Interviewer: Which surface of the target, holo-[acyl-carrier-protein] synthase from Geotalea daltonii, does this nanobody cover?

The target sequence is: MIYGTGVDIVDISRFQRFVSENNTSLLQRVFTPRELEYCSGKKHSAQHFALRFAAKEAFLKALGTGLRGGVSWQHMEIVNDRLGKPEMLLTGKAGELFAEAGLQKIFLSLSHDGNMAVAMLVLEK

The starting nanobody is: QLQLVESGGGLVQAGGSMRLSCAASRNVVFRYLGWHRQAPGKQRELVAKIIDDGITYADSVKGRFTISRDNTKNTVYLQMNSLKVEDTAVYYCAAFSSAENTYYWGQGTQVTVSS

The predicted pose of the binder on its target:
Amino acid sequence: MIYGTGVDIVDISRFQRFVSENNTSLLQRVFTPRELEYCSGKKHSAQHFALRFAAKEAFLKALGTGLRGGVSWQHMEIVNDRLGKPEMLLTGKAGELFAEAGLQKIFLSLSHDGNMAVAMLVLEK
Amino acid sequence: QLQLVESGGGLVQAGGSMRLSCAASRNVVFRYLGWHRQAPGKQRELVAKIIDDGITYADSVKGRFTISRDNTKNTVYLQMNSLKVEDTAVYYCAAFSSAENTYYWGQGTQVTVSS
């Protein structure tokens, strides 16, 4: 049973500016150390950051809580499998809310075209 | 239906050690294995996790706790040393299977550290 859905669209140039200006404080607030290492090692780092930001926003929209109640950006971590398929891993308060809602599955799809990144996410019980 | 079963919790004196185990009820490859804890009146927090080959610890337990896994037994362990009263919480095992696209949470095991 579908619990919620979320979609988010992000301008990649927003993250190109953060990367080019070495705004590490903002990037460290939003992204986990593993995500920072992964994205920073990529040729198109801003695109990888933007896709992950969109995924986290889509999750918050699908859950319906936003960052309220102690949910943090650090509670959501996007990792790719060997084939490049993105998966969202949950910890902390986000993981707690996911479990309390009886949720078991996250379906995540990411895409980009031109200067835009999009994430779509479905939460399933 | 797959279940995660925690064991090893209980009462321990401060400065002591305890080892938690979490066993899966059937053979499934997990991409993510982790321990969380929730103290009374507080939010659930990450203690330690394994994603693929990478291990991460919360700052509050780094150097005192060690996460490990035994692939032959489908079991993840949390070795807790130099325990403090602040470590008192319900400890939850969590896992994610990419093949099943499914999260599993254990029922939790109580750890109580007395002064």
């Amino acid at each position: 049973m579908i619990y919620g859905t979320g979609v988010d669209i992000v301008d990649i140039s927003r993250f190109q500016r953060f990367v080019s200006e070495n705004n590490t404080s903002l990037l460290q607030r939003v992204f986990t150390p593993r995500e920072l290492e992964y994205c920073s090692g990529k040729k198109h780092s801003a695109q990888h950051f933007a896709l992950r930001f969109a995924a986290k926003e889509a999750f918050l929209k699908a859950l319906g809580t936003g960052l309220r109640g102690g949910v943090s950006w650090q509670h959501m971590e996007i990792v790719n499998d060997r084939l490049g398929k993105p998966e969202m891993l949950l910890t902390g308060k986000a993981g707690e809310l996911f479990a309390e809602a009886g949720l078991q599955k996250i379906f995540l799809s990411l895409s980009h075209d031109g200067n835009m990144a999009v994430a779509m996410l479905v939460l399933e019980k | 239906q797959l279940q995660l079963v925690e064991s090893g919790g209980g009462l321990v004196q401060a400065g002591g050690s305890m080892r938690l185990s979490c066993a899966a009820s059937r053979n499934v490859v997990f991409r993510y294995l982790g321990w969380h804890r929730q103290a009374p009146g507080k939010q659930r927090e990450l203690v330690a996790k394994i994603i693929d080959d990478g291990i991460t610890y919360a700052d509050s337990v780094k150097g005192r706790f060690t996460i490990s896994r035994d692939n032959t037994k489908n079991t993840v362990y949390l070795q807790m040393n130099s325990l403090k009263v602040e470590d008192t919480a319900v400890y939850y095992c969590a896992a994610f299977s990419s093949a099943e696209n499914t999260y599993y949470w254990g029922q939790g095991t109580q750890v109580t550290v007395s002064s």

Designer: It lies across several strands and their neighbouring helices and loops. There the target offers hydrophobic Leu89 and Phe98 among charged residues such as Arg34, Glu87 and Lys105. The structures are predictions, and every verdict on binding is computed from their interfaces rather than measured. Numbering runs sequentially along each chain, without an antibody scheme, and each trial mutates the baseline, meaning the best nanobody so far.

Interviewer: How does the first trial, G54E with Y103D, fare?

Designer: The binder's Gly54, in CDR2, grazes target Arg34. Its Tyr103, in CDR3, rests against target Leu89 and Phe98 and hydrogen-bonds to the backbones of Met88 and Gln104. The pair comes out far behind in the prediction, with no reliable placement. A short, charged aspartate probably suits that hydrophobic patch poorly, though Glu54 may contribute.

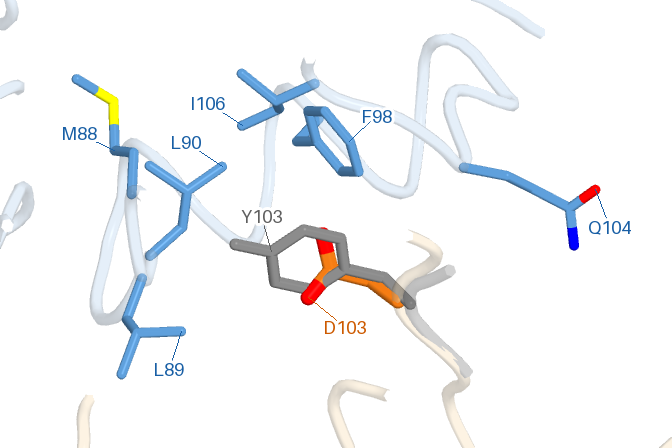
Y103D laid onto the earlier pose near target Leu89 and Phe98, with the old side chain gray, the new one orange and target residues blue. Here and below, any dashes link polar atoms that lie close in one sampled model; the discussion ignores those that don't recur across predictions.

Interviewer: What about E100R, T102R and Y103R?

Designer: In CDR3, Glu100's backbone and Thr102 hydrogen-bond to target Lys105, while Thr102 and Tyr103 both meet target Gln104. This variant also comes out far behind, its position uncertain. Three arginines near a target lysine may be repelled, and the aromatic ring is gone too.

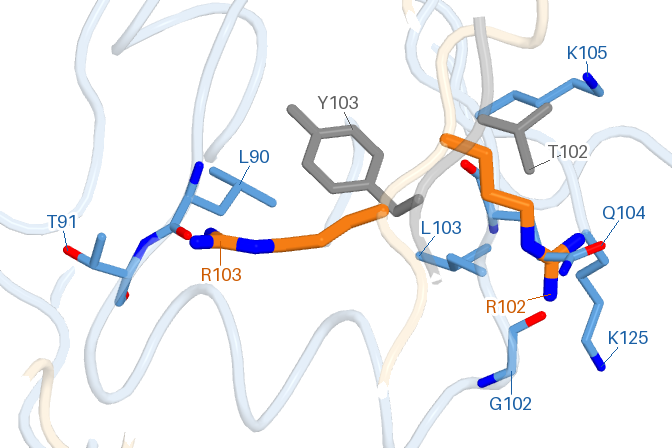
Y103R and T102R overlaid on the earlier pose, with target Gln104 and Lys105.

Interviewer: And I51Y, G54S and Y103M?

Designer: Ile51 in CDR2 touches target Arg34 and Leu89, sharing the first with the binder's Gly54 and the second with its Tyr103. The prediction puts the trio far behind and cannot settle on a complex. Methionine is hydrophobic but lacks a flat ring, and tyrosine may crowd position 51.

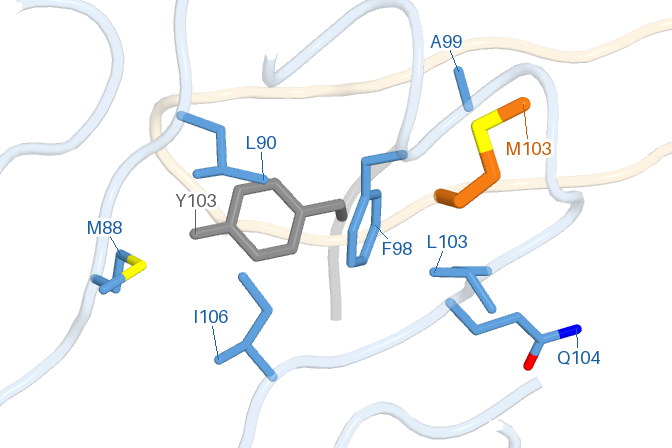
Y103M beside target Met88, Leu90 and Phe98.

Interviewer: What happens with R31S and Y103N?

Designer: Arg31 in CDR1 lies against target Val79 and Asp81, hydrogen-bonds to the Asn80 backbone and forms a salt bridge with Glu87. Replacing it along with the binder's Tyr103 leaves the design far behind, without a dependable pose. Both replacements are plausibly too short to reach the old partners.

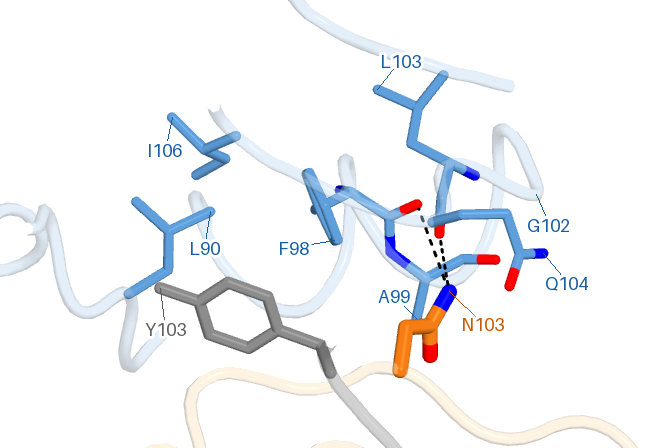
Y103N near target Leu90, Phe98 and Gln104.

Interviewer: How about K49R with Y103S?

Designer: Lys49 in CDR2 makes a salt bridge to target Glu77, and Tyr103 covers target Leu89 and Phe98. Again the variant comes out far behind, with no clear docking. Arginine preserves the charge, so I suspect the lost ring, although neither mutation is tested alone.

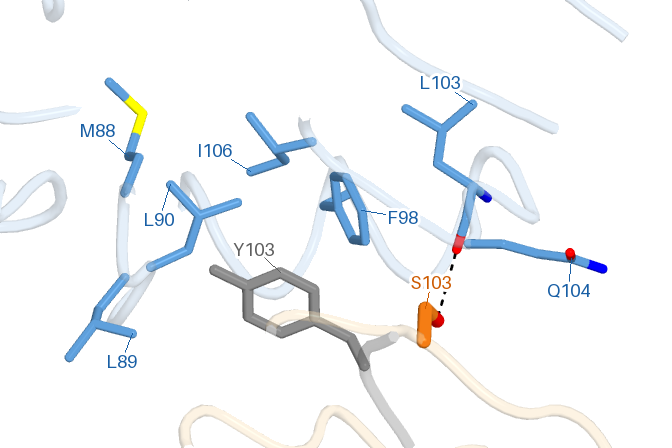
Y103S with target Met88, Leu89 and Phe98.

Interviewer: What do R31K, K49Y and N101E do?

Designer: The binder's Arg31 and Lys49 pair with target Glu87 and Glu77, and Asn101 in CDR3 hydrogen-bonds to the backbone of target Ile106. Together the mutations come out far behind in the prediction. No trustworthy contacts emerge, but removing a positive charge and adding a negative one may be unfavorable near those acidic residues.

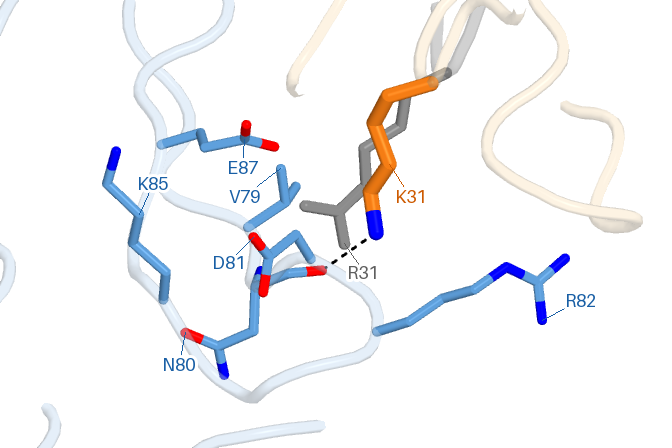
R31K near target Val79, Asn80 and Glu87.

Interviewer: And G54D alone?

Designer: The binder's Gly54 has no side chain and only brushes target Arg34. This mutation comes out ahead in the prediction and joins the baseline. Asp54 forms a salt bridge with that arginine, which probably explains the gain.

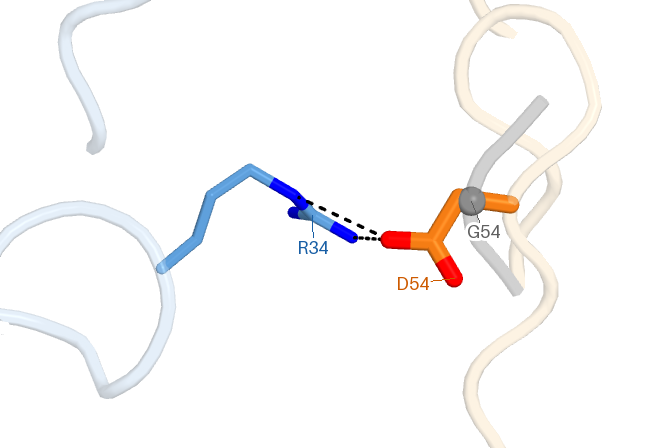
G54D beside target Arg34.

Interviewer: Where do S98N and T102I land?

Designer: In CDR3, Ser98 hydrogen-bonds to target Glu87 and Thr102 to target Lys105. The pair comes out far behind the new baseline. Asn98 hardly reaches the glutamate, and Ile102 merely leans on the lysine. The binder's Glu100 also loses its backbone bond, and its Arg31 sits near the like-charged target Arg34. The small hydroxyl side chains may help hold the loop in register.

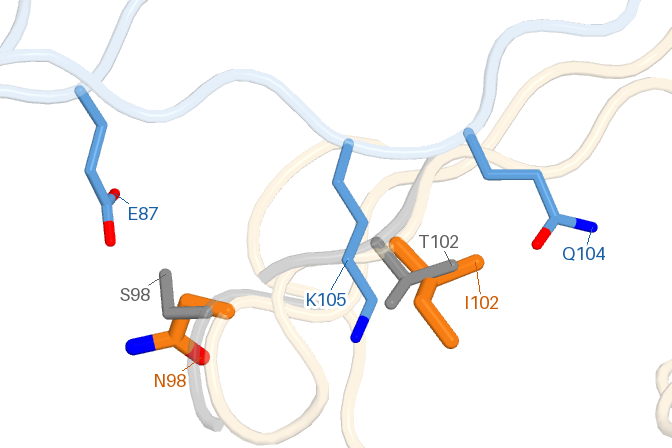
T102I and S98N with target Glu87, Gln104 and Lys105.

Interviewer: What of Y32I with S98L?

Designer: Tyr32 in CDR1 rests on target Leu89, while Ser98 bonds to target Glu87. The prediction leaves this design far behind, with no convincing placement. Leucine's side chain cannot hydrogen-bond to the glutamate, and isoleucine may cover less surface than a ring.

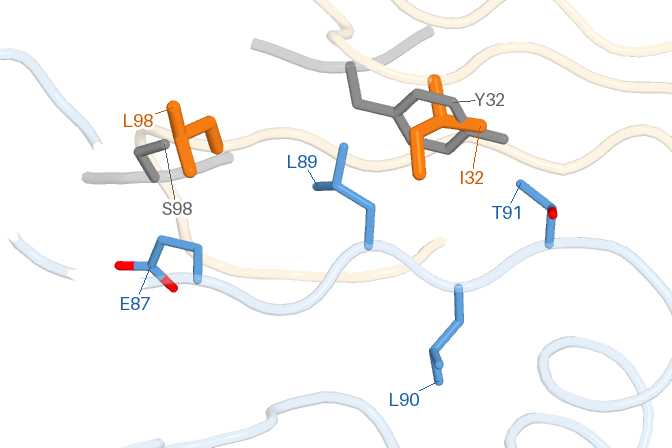
Y32I and S98L near target Glu87 and Leu89.

Interviewer: How do E100Y and Y103W compare?

Designer: Glu100 holds target Lys105 through its backbone, and Tyr103 now lies against target Leu89, Phe98 and Gln104. The variant comes out behind, though not drastically. Tyr100 keeps the backbone bond, Trp103 reaches target Leu90, and Tyr32 gains target Thr91. However, Trp103 no longer packs against Gln104, and the binder's Arg31 and Leu46 lose target Asp81 and Thr91, respectively. These mixed changes give no clear cause.

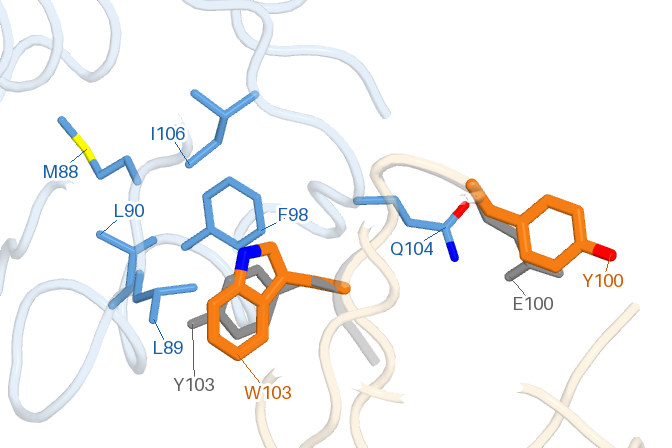
Y103W and E100Y with target Leu89, Leu90 and Phe98.

Interviewer: And Y32E with Y103R?

Designer: Both binder tyrosines touch target Leu89. Their replacement comes out far behind, and the complex is unresolved. Putting charges against a hydrophobic surface probably costs too much in lost hydration.

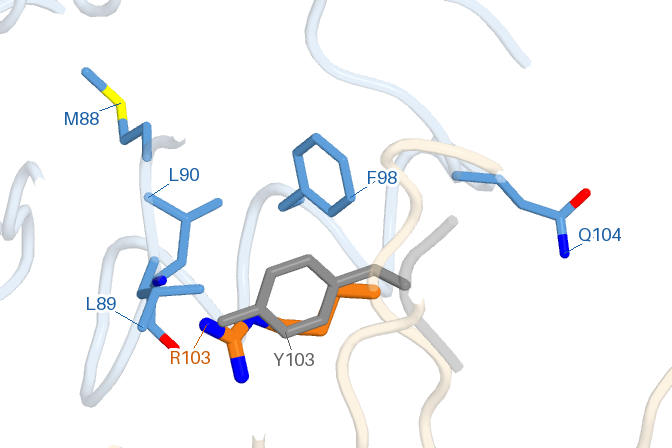
Y103R laid onto the earlier pose, near target Leu89 and Phe98.

Interviewer: What about I51V with Y103W?

Designer: In this baseline Ile51 touches only target Leu89, which Tyr103 also covers. The combination comes out ahead in the prediction, so both mutations carry forward. Val51 meets target Arg34 and Leu89, while Trp103 adds target Leu90 and further hydrogen bonding to Gln104, although the binder's Lys49 loses its salt bridge. The larger ring may fill the patch better, but tryptophan falls behind when paired with E100Y, so the accompanying mutation matters.

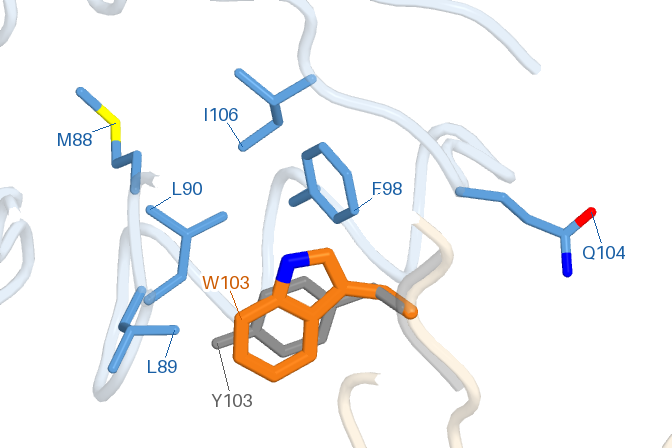
Y103W among target Leu89, Leu90, Phe98 and Gln104.

Interviewer: How do R31H and Y32W fare?

Designer: Arg31 engages target Val79, Asn80 and Glu87, and Tyr32 lies on target Leu89 and Thr91. This pair comes out far behind, lacking a credible pose. Histidine is shorter and mostly neutral, and tryptophan may be too bulky here.

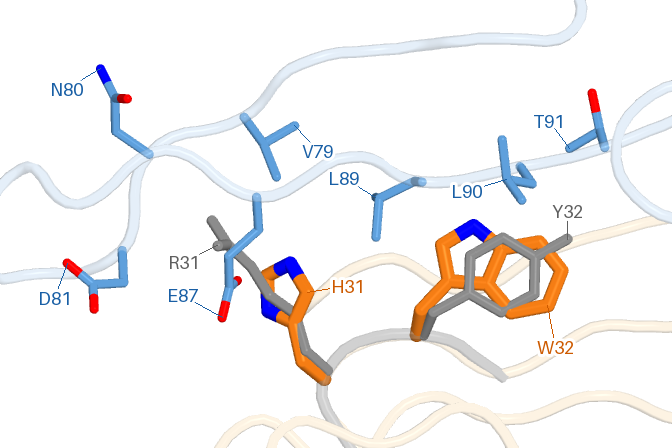
Y32W and R31H overlaid on the earlier pose, with target Val79, Glu87 and Leu89.

Interviewer: And F96R with N101P?

Designer: Phe96 in CDR3 sits against target Glu87 and Leu89, while Asn101 hydrogen-bonds to target Lys105 and Ile106. In the prediction the design falls far behind and has no secure position. Proline removes a backbone hydrogen-bond donor and restricts the loop, while arginine puts charge into hydrophobic packing. Either could be responsible.

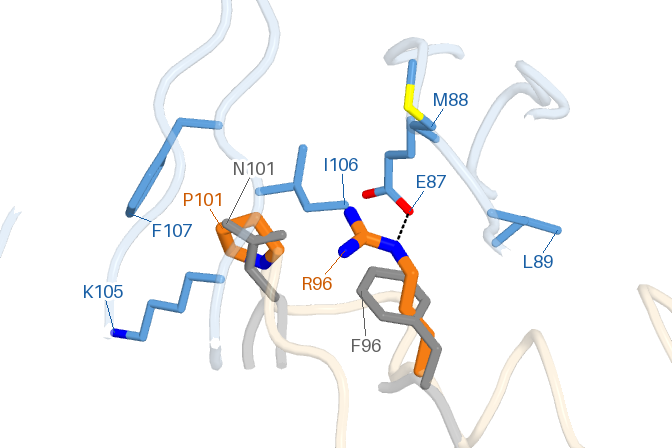
N101P and F96R near target Glu87, Leu89, Lys105 and Ile106.

Interviewer: What follows from Y32H and F96Q?

Designer: The binder's Tyr32 and Phe96 both press on target Leu89. The variant comes out far behind, with its contacts too uncertain to read. More polar side chains probably make a poorer cover for that leucine.

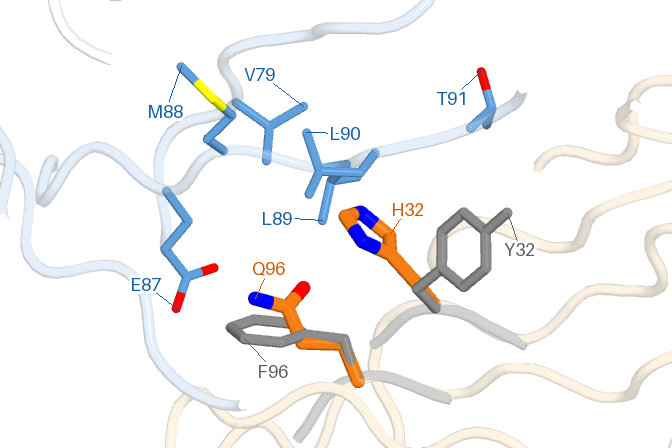
Y32H and F96Q laid onto the earlier pose, with target Glu87, Leu89 and Thr91.

Interviewer: What about R31K, Y32F and T56Y?

Designer: Arg31 contacts target Val79, Asn80 and Glu87, Tyr32 covers target Leu89 and Thr91, and Thr56 in CDR2 skims target Arg34. The trio comes out ahead in the prediction and becomes the baseline. Lys31 keeps the Val79 and Asn80 contacts but loses the salt bridge, Phe32 packs as tyrosine did, and Tyr56 has no consistent partner. The contacts do not explain the gain, and no single mutation can take the credit.

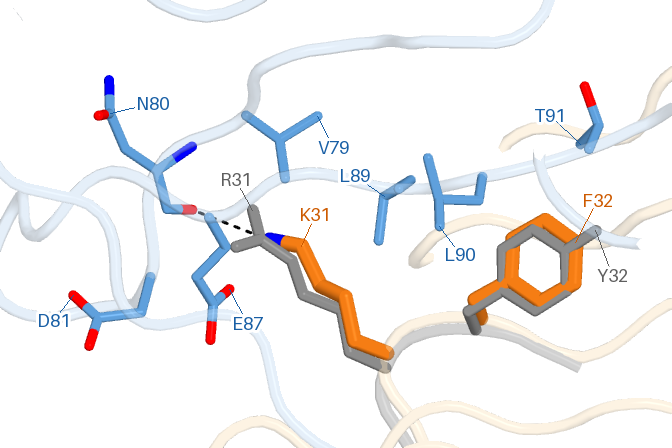
R31K and Y32F beside target Val79, Asn80, Leu89 and Thr91.

Interviewer: And K31I with N101K?

Designer: The binder's Lys31 and Asn101 hydrogen-bond to the target backbone at Asn80 and Ile106. Changing both puts the design far behind, with no reliable arrangement. Isoleucine's side chain cannot make such a bond, and the new lysine may be repelled by target Lys105.

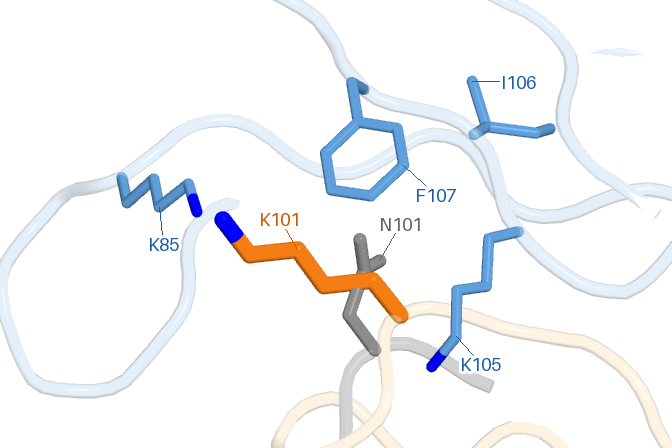
N101K overlaid on the earlier pose, near target Lys85, Lys105 and Ile106.

Interviewer: Where do K49W, V51W and E100Q rank?

Designer: Lys49 now sits near the like-charged target Arg34, Val51 touches that arginine and target Leu89, and Glu100's backbone bonds to target Lys105. They come out far behind in the prediction, which finds no firm placement. Two tryptophans close together probably overcrowd CDR2, though Gln100 may play a part.

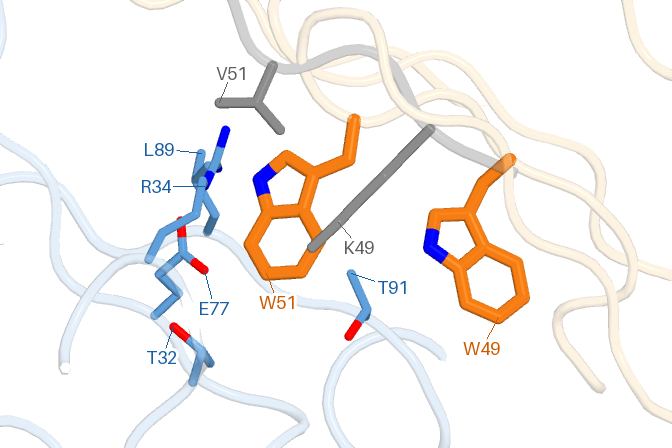
V51W and K49W with target Arg34, Glu77 and Leu89.

Interviewer: What does T102E do alone?

Designer: Thr102 leans on target Gln104 and hydrogen-bonds to target Lys105. The mutation comes out far behind, and no dependable complex forms in the model. Although glutamate could in principle pair with the lysine, threonine's compact shape and hydroxyl seem to matter more than an opposite charge.

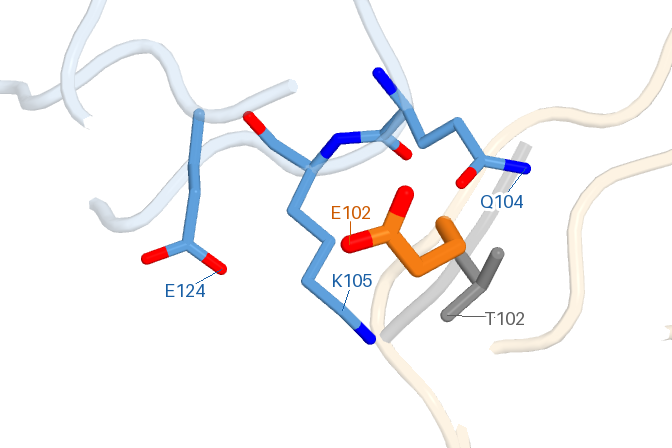
T102E laid onto the earlier pose, near target Gln104, Lys105 and Glu124.

Interviewer: Which design is best overall?

Designer: The one carrying R31K, Y32F, I51V, G54D, T56Y and Y103W. It comes out far ahead of the start in the prediction, with a confidently modelled interface.

Its sequence is: QLQLVESGGGLVQAGGSMRLSCAASRNVVFKFLGWHRQAPGKQRELVAKIVDDDIYYADSVKGRFTISRDNTKNTVYLQMNSLKVEDTAVYYCAAFSSAENTWYWGQGTQVTVSS

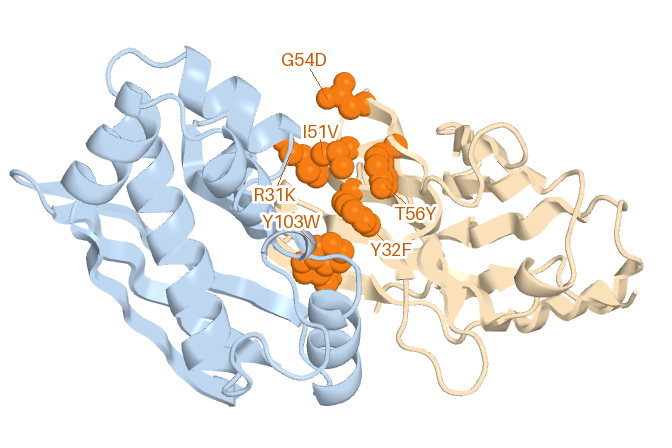
The final complex, with the target pale blue, the binder pale orange and side chains that differ from the start as orange spheres.

Interviewer: So what does this target want from a binder?

Designer: The predictions favor a hydrophobic cover over target Leu89, made of the binder's aromatic Phe32 and Phe96, a compact Val51, and a large ring at 103 that also reaches target Phe98. Around it they favor well-placed polar groups: aspartate at binder position 54 facing target Arg34, lysine or arginine at 31 reaching the target's Asn80 backbone, and the binder's small Ser98, Asn101 and Thr102 bonding to target Glu87, Ile106 and Lys105. The framework adds contacts that no trial tests, including Gln38 and Arg44 with target Glu96, and Trp105 with target Gly95 and Ala99.

The predictions disfavor glutamate at binder position 102. They also disfavor designs that lose the ring at 103, put polar residues at 32 or 96, or place bulky aromatics at 49 and 51, though those lessons come from combined mutations and are less certain.